The target was small ribosomal subunit protein bS6 from a candidate division WOR-3 bacterium.

Target sequence: MKKYELAVIIDGNLNEESVNKIRQELTENLTGYGATVTETKIERRAFAYPIRKQREGTYLFINFYAPPTTPENLRRDLLHREELLRIAIFRLPEKNAAQTNENEKTTSVPSV

Starting binder: EEEEYEYEVYLDEDFTEETVERMKKAAREVSEGLSVKPSPSGKSAKFSSAKSTERPEEFLDIIIAALEQ

Predicted complex (target, then binder):
């Protein structure tokens, strides 16, 4: 399992209800790949440059754990969604305290 | 330490030499320690920084600036 963040930029003309539906659909899609979704966040942000003649849109961020094959499958499935202006999938650094015990290693195994 | 904070990024398009160079340019404006290394296939790229960031949003702004110019 690897730690990821999916970032999608959603068409700025969609209302809050449509954005929440997209969030739900993407979460279900990820669960279908065997992912465990840990957090979602929605933000309205201005673009650095216009995208499809829009100057701002809605950003949806989804944090999850999934097998390393997930980015390619997810990208392929999301590419046909025209409401998504941009898609980025980030494999995050592996510094999960719960799985690695990095600060409490002195209390777990090595020096004790 | 500059390699401790490495993110692998997949986008809705492949990384090309042109877009990677634009990303490197934009990255210099945000962080001087940020590097971009595309994979051999161009399907992904590694973004790495000497400083820890918990927010890949900084990389996303760089990517948008590079792709949408």
């Amino acid at each position: 399992m690897k730690k990821y963040e999916l970032a999608v930029i959603i068409d700025g003309n969609l209302n809050e209800e449509s954005v929440n539906k997209i969030r739900q659909e993407l979460t279900e899609n990820l669960t279908g790949y065997g992912a465990t979704v840990t957090e979602t966040k929605i933000e309205r942000r201005a673009f650095a440059y216009p995208i499809r003649k829009q100057r701002e849109g809605t950003y949806l961020f989804i944090n999850f754990y999934a097998p390393p094959t997930t980015p390619e499958n997810l990208r392929r499935d999301l590419l046909h969604r025209e409401e998504l202006l941009r898609i980025a999938i980030f494999r995050l650094p592996e510094k999960n305290a719960a799985q690695t015990n990095e600060n409490e290693k002195t209390t777990s195994v090595p020096s004790v | 330490e500059e390699e401790e904070y490495e993110y692998e990024v997949y986008l809705d398009e492949d990384f090309t030499e042109e877009t990677v160079e634009r990303m490197k340019k934009a990255a210099r404006e945000v962080s001087e320690g940020l590097s971009v290394k595309p994979s051999p296939s161009g399907k992904s790229a590694k973004f790495s920084s000497a400083k820890s960031t918990e927010r890949p949003e900084e990389f996303l702004d760089i990517i948008i600036a590079a792709l949408e110019q």

All structures and binding changes described here came from computer predictions, not laboratory measurements.

## Design 1: Y5W, E57F

Tyr5, in the binder's first strand, grazed target Pro93. Glu57, in its second helix, touched target Phe61 and salt-bridged Lys41, close to Glu43. Computed binding went down, so the starting binder remained the working design. Trp5 added nothing, while Phe57 lay against target Arg45 and Phe61. The lost salt bridge may have mattered.

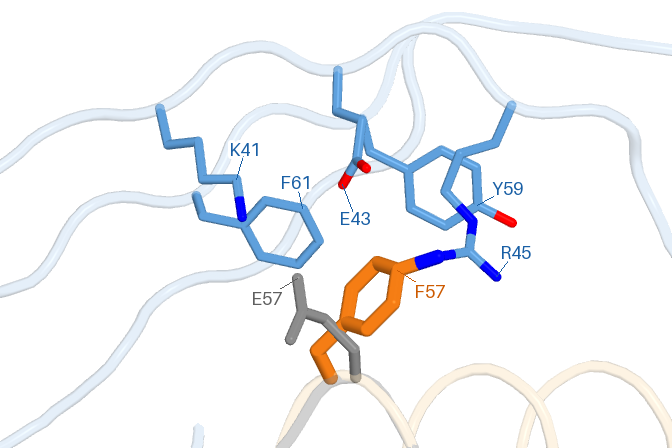
E57F beside target Lys41, Glu43, Arg45 and Phe61, with the old side chain gray, the new one orange and target residues blue. These views use one predicted model apiece and draw its polar contacts as dashes; the text goes by what most predictions agree on, which may be fewer bonds.

## Design 2: E6V, K43N

Binder Glu6 skimmed target Arg91 and Pro93, and binder loop residue Lys43 just reached target Glu72. The pair was predicted to be tolerated but was not kept. Val6 stayed peripheral and Asn43 had no stable contact, suggesting little was at stake.

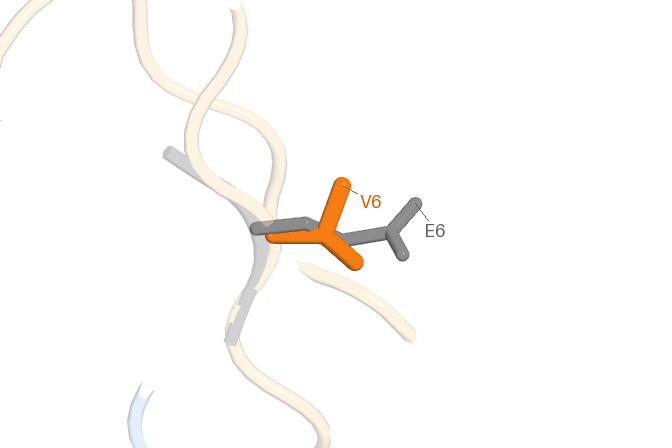
E6V, with no target residue near enough to show.

## Design 3: E3Q

Glu3, in the binder's opening loop, had no lasting target contact. The ranking hardly moved, and the mutation was set aside. Gln3 also lacked a partner.

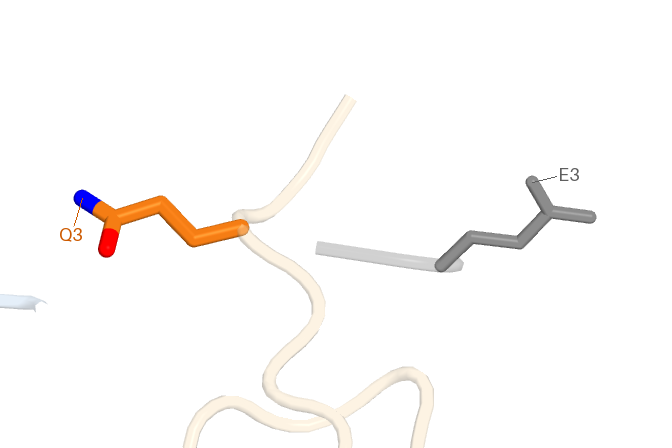
E3Q, with the old binder overlaid on the new pose and no target residue nearby.

## Design 4: E1G

The binder's terminal Glu1 likewise lay outside the interface. This design ranked higher and became the working design. Gly1 found no partner either, but binder Pro56, Asp61 and Ile64 gained contacts with target Leu92, Ala48 and Tyr49, respectively. The contacts did not explain how a terminal glycine helped.

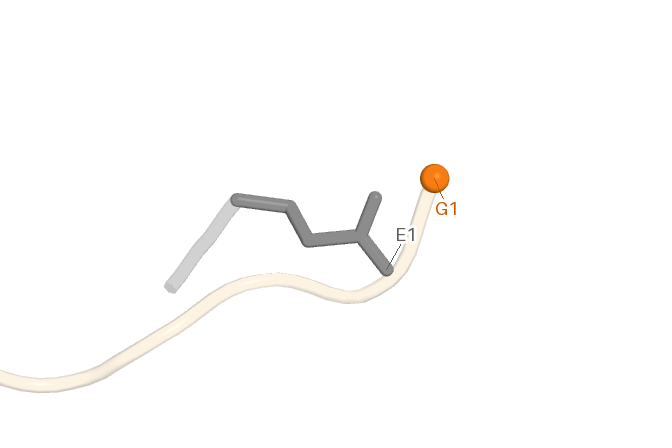
E1G, with the old binder overlaid on the new pose and no target residue in range.

## Design 5: L60F, E68N

On the binder's second helix, Leu60 rested on target Tyr59, Phe61 and Phe90, while Glu68 touched target Tyr49 and Ile51 and salt-bridged Arg86. The modelled interaction got much weaker, and the pair was dropped. Phe60 additionally reached target Ala7, Ile9 and Ala88, but Asn68 offered Arg86 only a hydrogen bond. Losing the charge pair may have outweighed the broader packing.

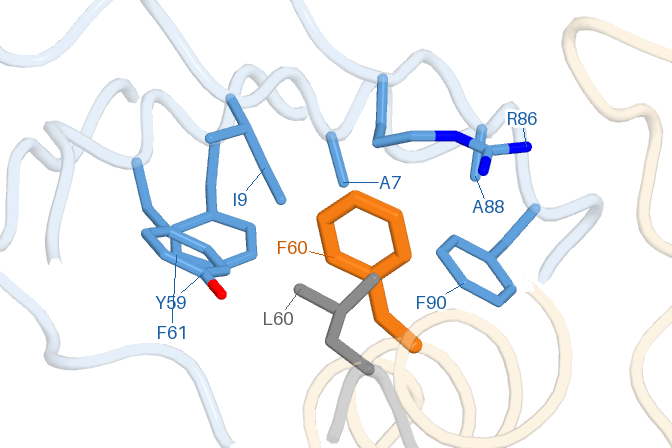
L60F among target Ala7, Ile9, Tyr59, Phe61, Ala88 and Phe90.

## Design 6: E8R, L67I

Binder Glu8 held target Arg91 through a backbone hydrogen bond and a salt bridge, and binder Leu67 leaned on target Arg86. The mutations were predicted to diminish binding and were discarded. Ile67 kept its contact. Arg8 preserved the backbone bond but put two positive charges together, a likely penalty.

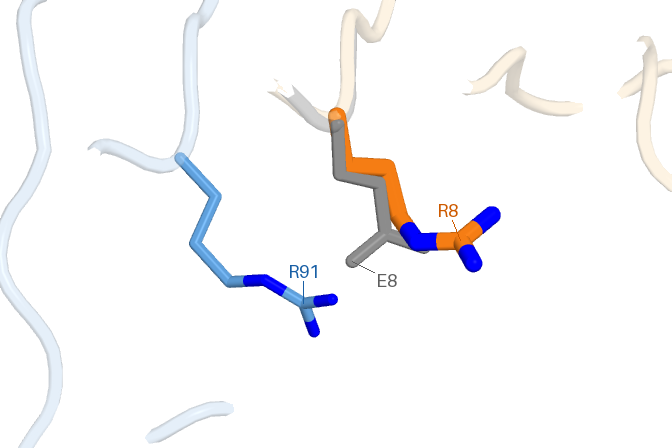
E8R beside target Arg91.

## Design 7: E13W, E57Q

Binder loop residue Glu13 salt-bridged target Arg86, while binder Glu57 touched target Phe61 near Glu5. Computed binding fell sharply, and neither mutation was kept. Trp13 only brushed target Arg75, Gln57 moved onto target Arg45, and binder Asp12 lost a hydrogen bond to target Ile87. Disruption of the acidic loop was a plausible cause.

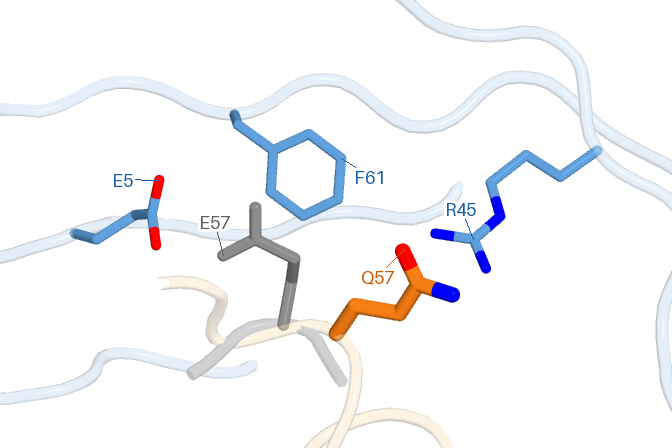
E57Q with target Glu5, Arg45 and Phe61.

## Design 8: E68F

This mutation replaced binder Glu68, the partner of target Tyr49, Ile51 and Arg86. The design ranked lower and was dropped. Phe68 settled against target Ile9, Tyr59, Arg86 and Ala88, but the pose shifted and binder Pro56 left target Phe90 and Leu92. The new packing apparently could not repay those losses and the missing salt bridge.

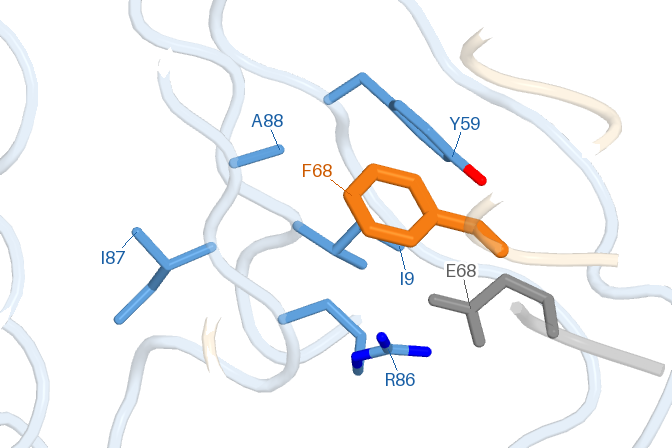
E68F near target Ile9, Tyr59, Arg86 and Ala88, with the old binder overlaid on the new pose.

## Design 9: L11R, E68T

Binder Leu11 covered target Ala88, and its backbone hydrogen-bonded to target Arg75. Binder Glu68 still paired with target Arg86. The combination was predicted to be highly damaging and was rejected. The binder shifted, Arg11 made only glancing contacts, and Thr68 touched target Ile9 and Ile51. Binder positions 12 and 68 both lost their salt bridges to Arg86, which probably contributed.

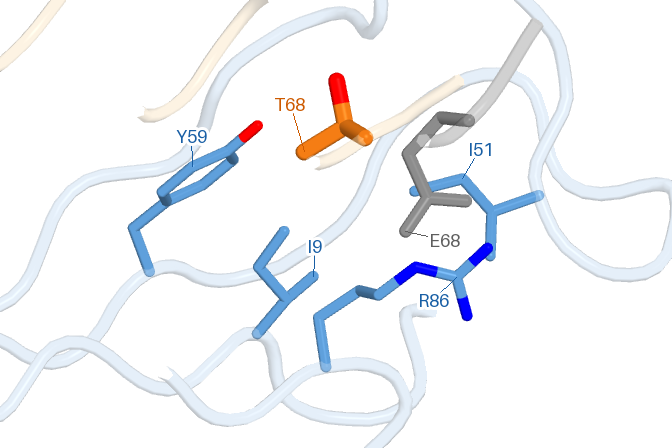
E68T near target Ile9, Ile51 and Arg86, with the old binder overlaid on the new pose.

## Design 10: R55E, L60V

Binder loop residue Arg55 sat near the similarly charged target Lys41, and binder Leu60 lay on target Tyr59, Phe61 and Phe90. The modelled interaction weakened, so the working design stood. Glu55 found no stable partner, and Val60 lost Phe61, suggesting valine was too short for this aromatic patch.

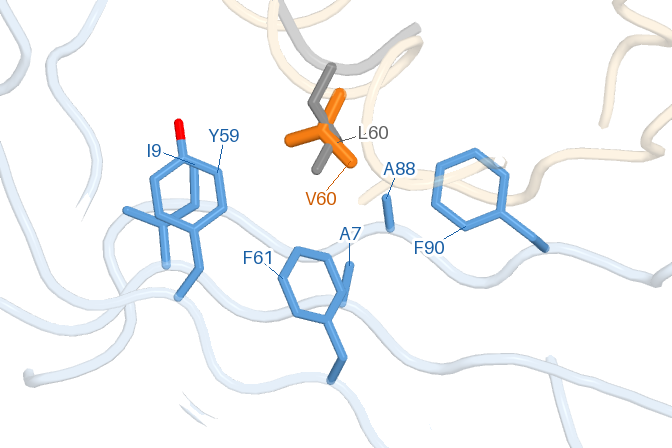
L60V facing target Tyr59, Phe61 and Phe90.

## Design 11: E13F

Binder Glu13, salt-bridged to target Arg86, was changed alone. The design ranked far lower and was discarded. Phe13 merely grazed target Arg75, and binder Asp12 again lost a hydrogen bond to target Ile87. As with tryptophan, an aromatic ring seemed a poor substitute for the acid.

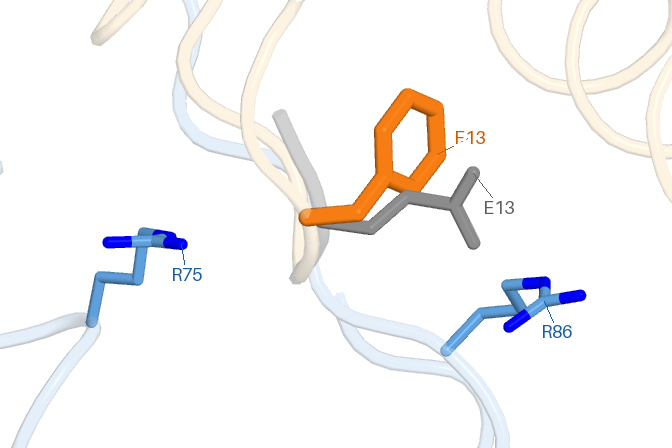
E13F with target Arg75 and Arg86.

## Design 12: V9W, L60V

Binder Val9 and Leu60 both touched target Phe90, with Leu60 also reaching target Tyr59 and Phe61. Computed binding went down steeply, and the pair was dropped. Trp9 gained no new partner, and Val60 again lost Phe61. Extra bulk in the strand may have compounded the thinner helix packing.

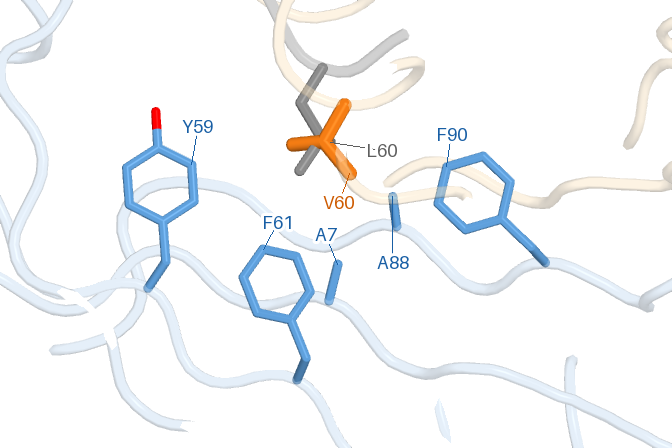
L60V with target Ala7, Tyr59, Phe61, Ala88 and Phe90.

## Design 13: Y10L, L60F

Binder Tyr10 touched target Pro71 and paired backbones with target Ile89, while binder Leu60 occupied the aromatic patch. Together the mutations were predicted to boost binding, and both joined E1G in the working design.

Leu10 kept the old contacts and added target Glu72 and Arg75, although binder Asp14 lost its salt bridge to Arg75. Phe60 extended onto target Ala7, Ile9 and Ala88, and binder Ile63 reached target Phe90. Fuller coverage of the hydrophobic sheet plausibly helped, but neither mutation was tested alone, and L60F had also been part of the much lower-ranked design 5.

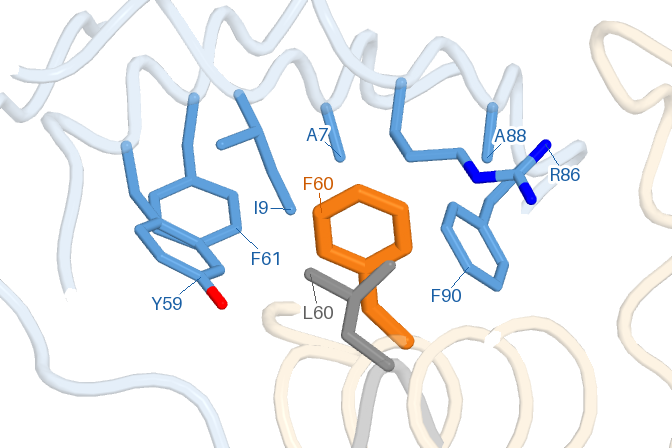
L60F against target Ala7, Ile9, Tyr59, Phe61, Ala88 and Phe90.

## Design 14: Y5H, D12Q

Binder Tyr5 now rested on target Pro93. Binder Asp12 salt-bridged target Arg86 and hydrogen-bonded to target Arg75 and Ile87. The modelled interaction became far weaker, and neither mutation was kept. His5 lost its contact. Gln12 retained a hydrogen bond to Ile87 but lost the backbone pairing and salt bridge, and binder Glu13 also lost its bridge to Arg86. This unravelling probably contributed to the drop.

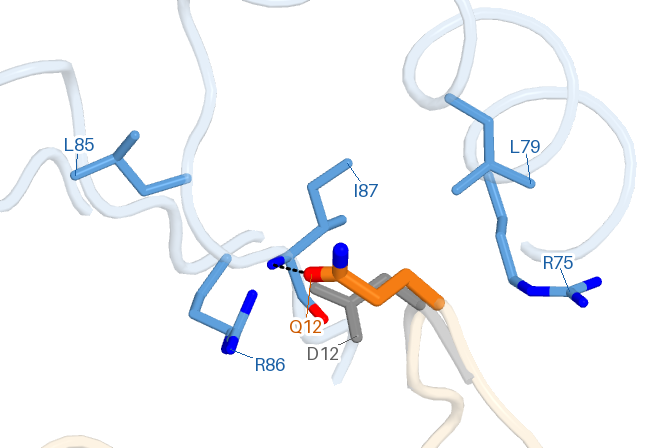
D12Q with target Arg75, Arg86 and Ile87.

## Design 15: R55W, I63V

Binder Arg55 now salt-bridged target Glu39 and lay against Lys41, while binder Ile63 touched target Phe90. This design ranked much lower and was set aside. Trp55 kept only Lys41, and Val63 had no lasting contact. Either the lost charge pair or the shorter side chain could have been responsible.

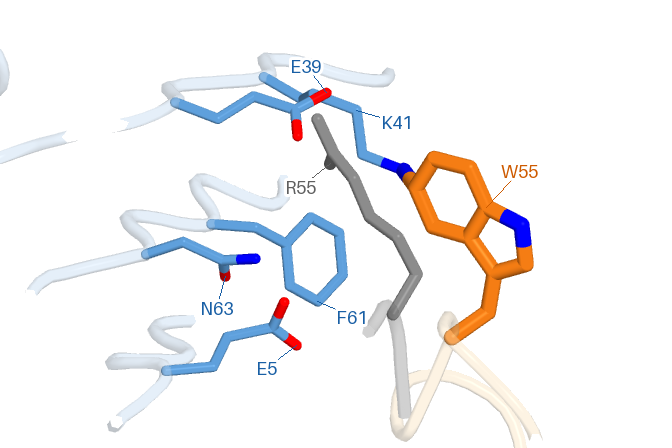
R55W near target Glu39 and Lys41.

## Design 16: E3Q, E68N

Binder Glu3 still had no partner, whereas binder Glu68 touched target Ile51 and salt-bridged Arg86. The pair was predicted to be damaging and was dropped. Gln3 brushed target Ala98. Asn68 kept Ile51 but traded the salt bridge for a hydrogen bond, the likelier cause.

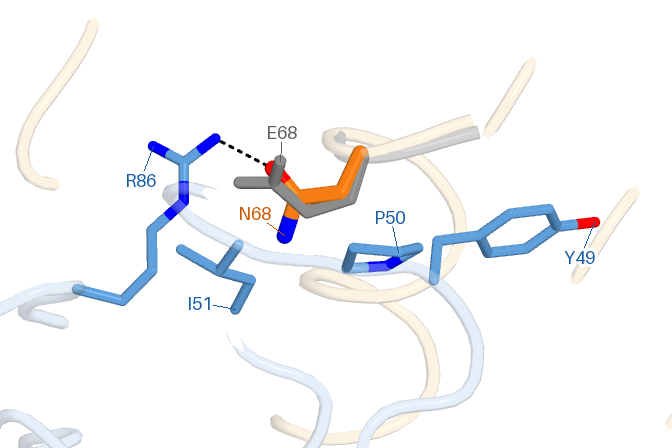
E68N with target Tyr49, Pro50, Ile51 and Arg86.

## Design 17: E68N

Binder Glu68, with the same contacts, was now replaced alone. Computed binding dropped substantially, leaving the working design unchanged. Asn68 again touched target Ile51 and hydrogen-bonded to Arg86, supporting a need for negative charge here. The contacts did not explain why the drop exceeded that of design 16.

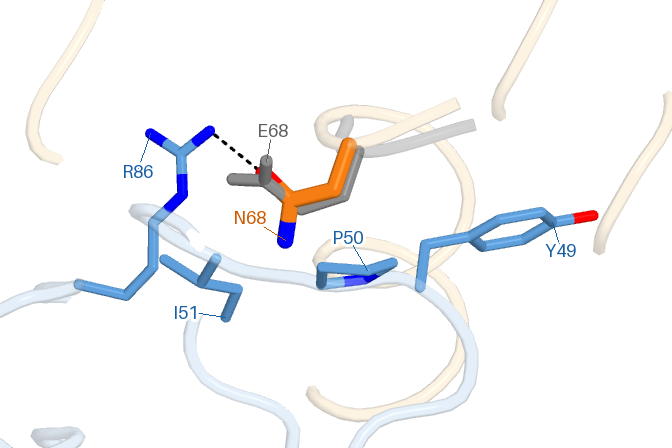
E68N beside target Ile51 and Arg86.

## What the target wants

Design 13, carrying E1G, Y10L and L60F, was the best overall. It ranked far higher than the start and had a confidently predicted interface.

Final binder: GEEEYEYEVLLDEDFTEETVERMKKAAREVSEGLSVKPSPSGKSAKFSSAKSTERPEEFFDIIIAALEQ

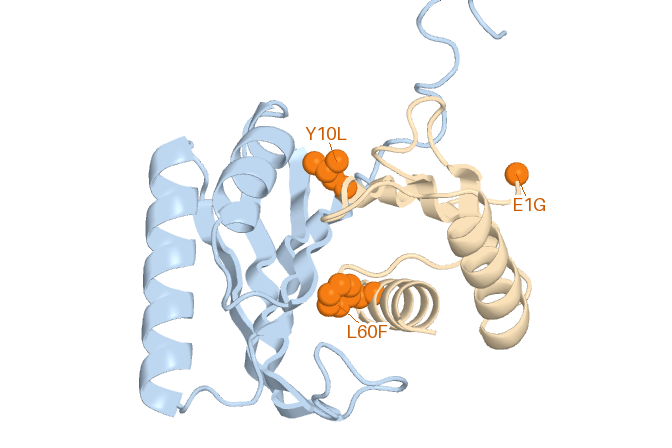
The final complex, with the target pale blue, the binder pale orange and side chains that differ from the start as orange spheres.

The predictions favored a binder strand and adjoining loop whose positions 8, 10 and 12 paired backbones with target Arg91, Ile89 and Ile87. Acids suited the target's arginines: binder Glu8 for Arg91, and binder Asp12, Glu13 and Glu68 for Arg86. Single mutations supported this most directly at positions 13 and 68.

They also favored hydrophobic cover of the target's sheet, with binder Phe60 at the center, supported by Val9, Leu11, Ile63 and Ile64. Binder Leu10 lay against the neighboring target helix, and binder Arg55 supplied a positive partner for target Glu39.

The modelled results argued against neutral or aromatic replacements for the acids around target Arg86, even when these added packing. With less certainty, because the mutations came in pairs, they also disfavored arginine at binder positions 8 and 11, tryptophan at 9 and 55, removing the acid at 57, and shrinking 60 or 63 to valine.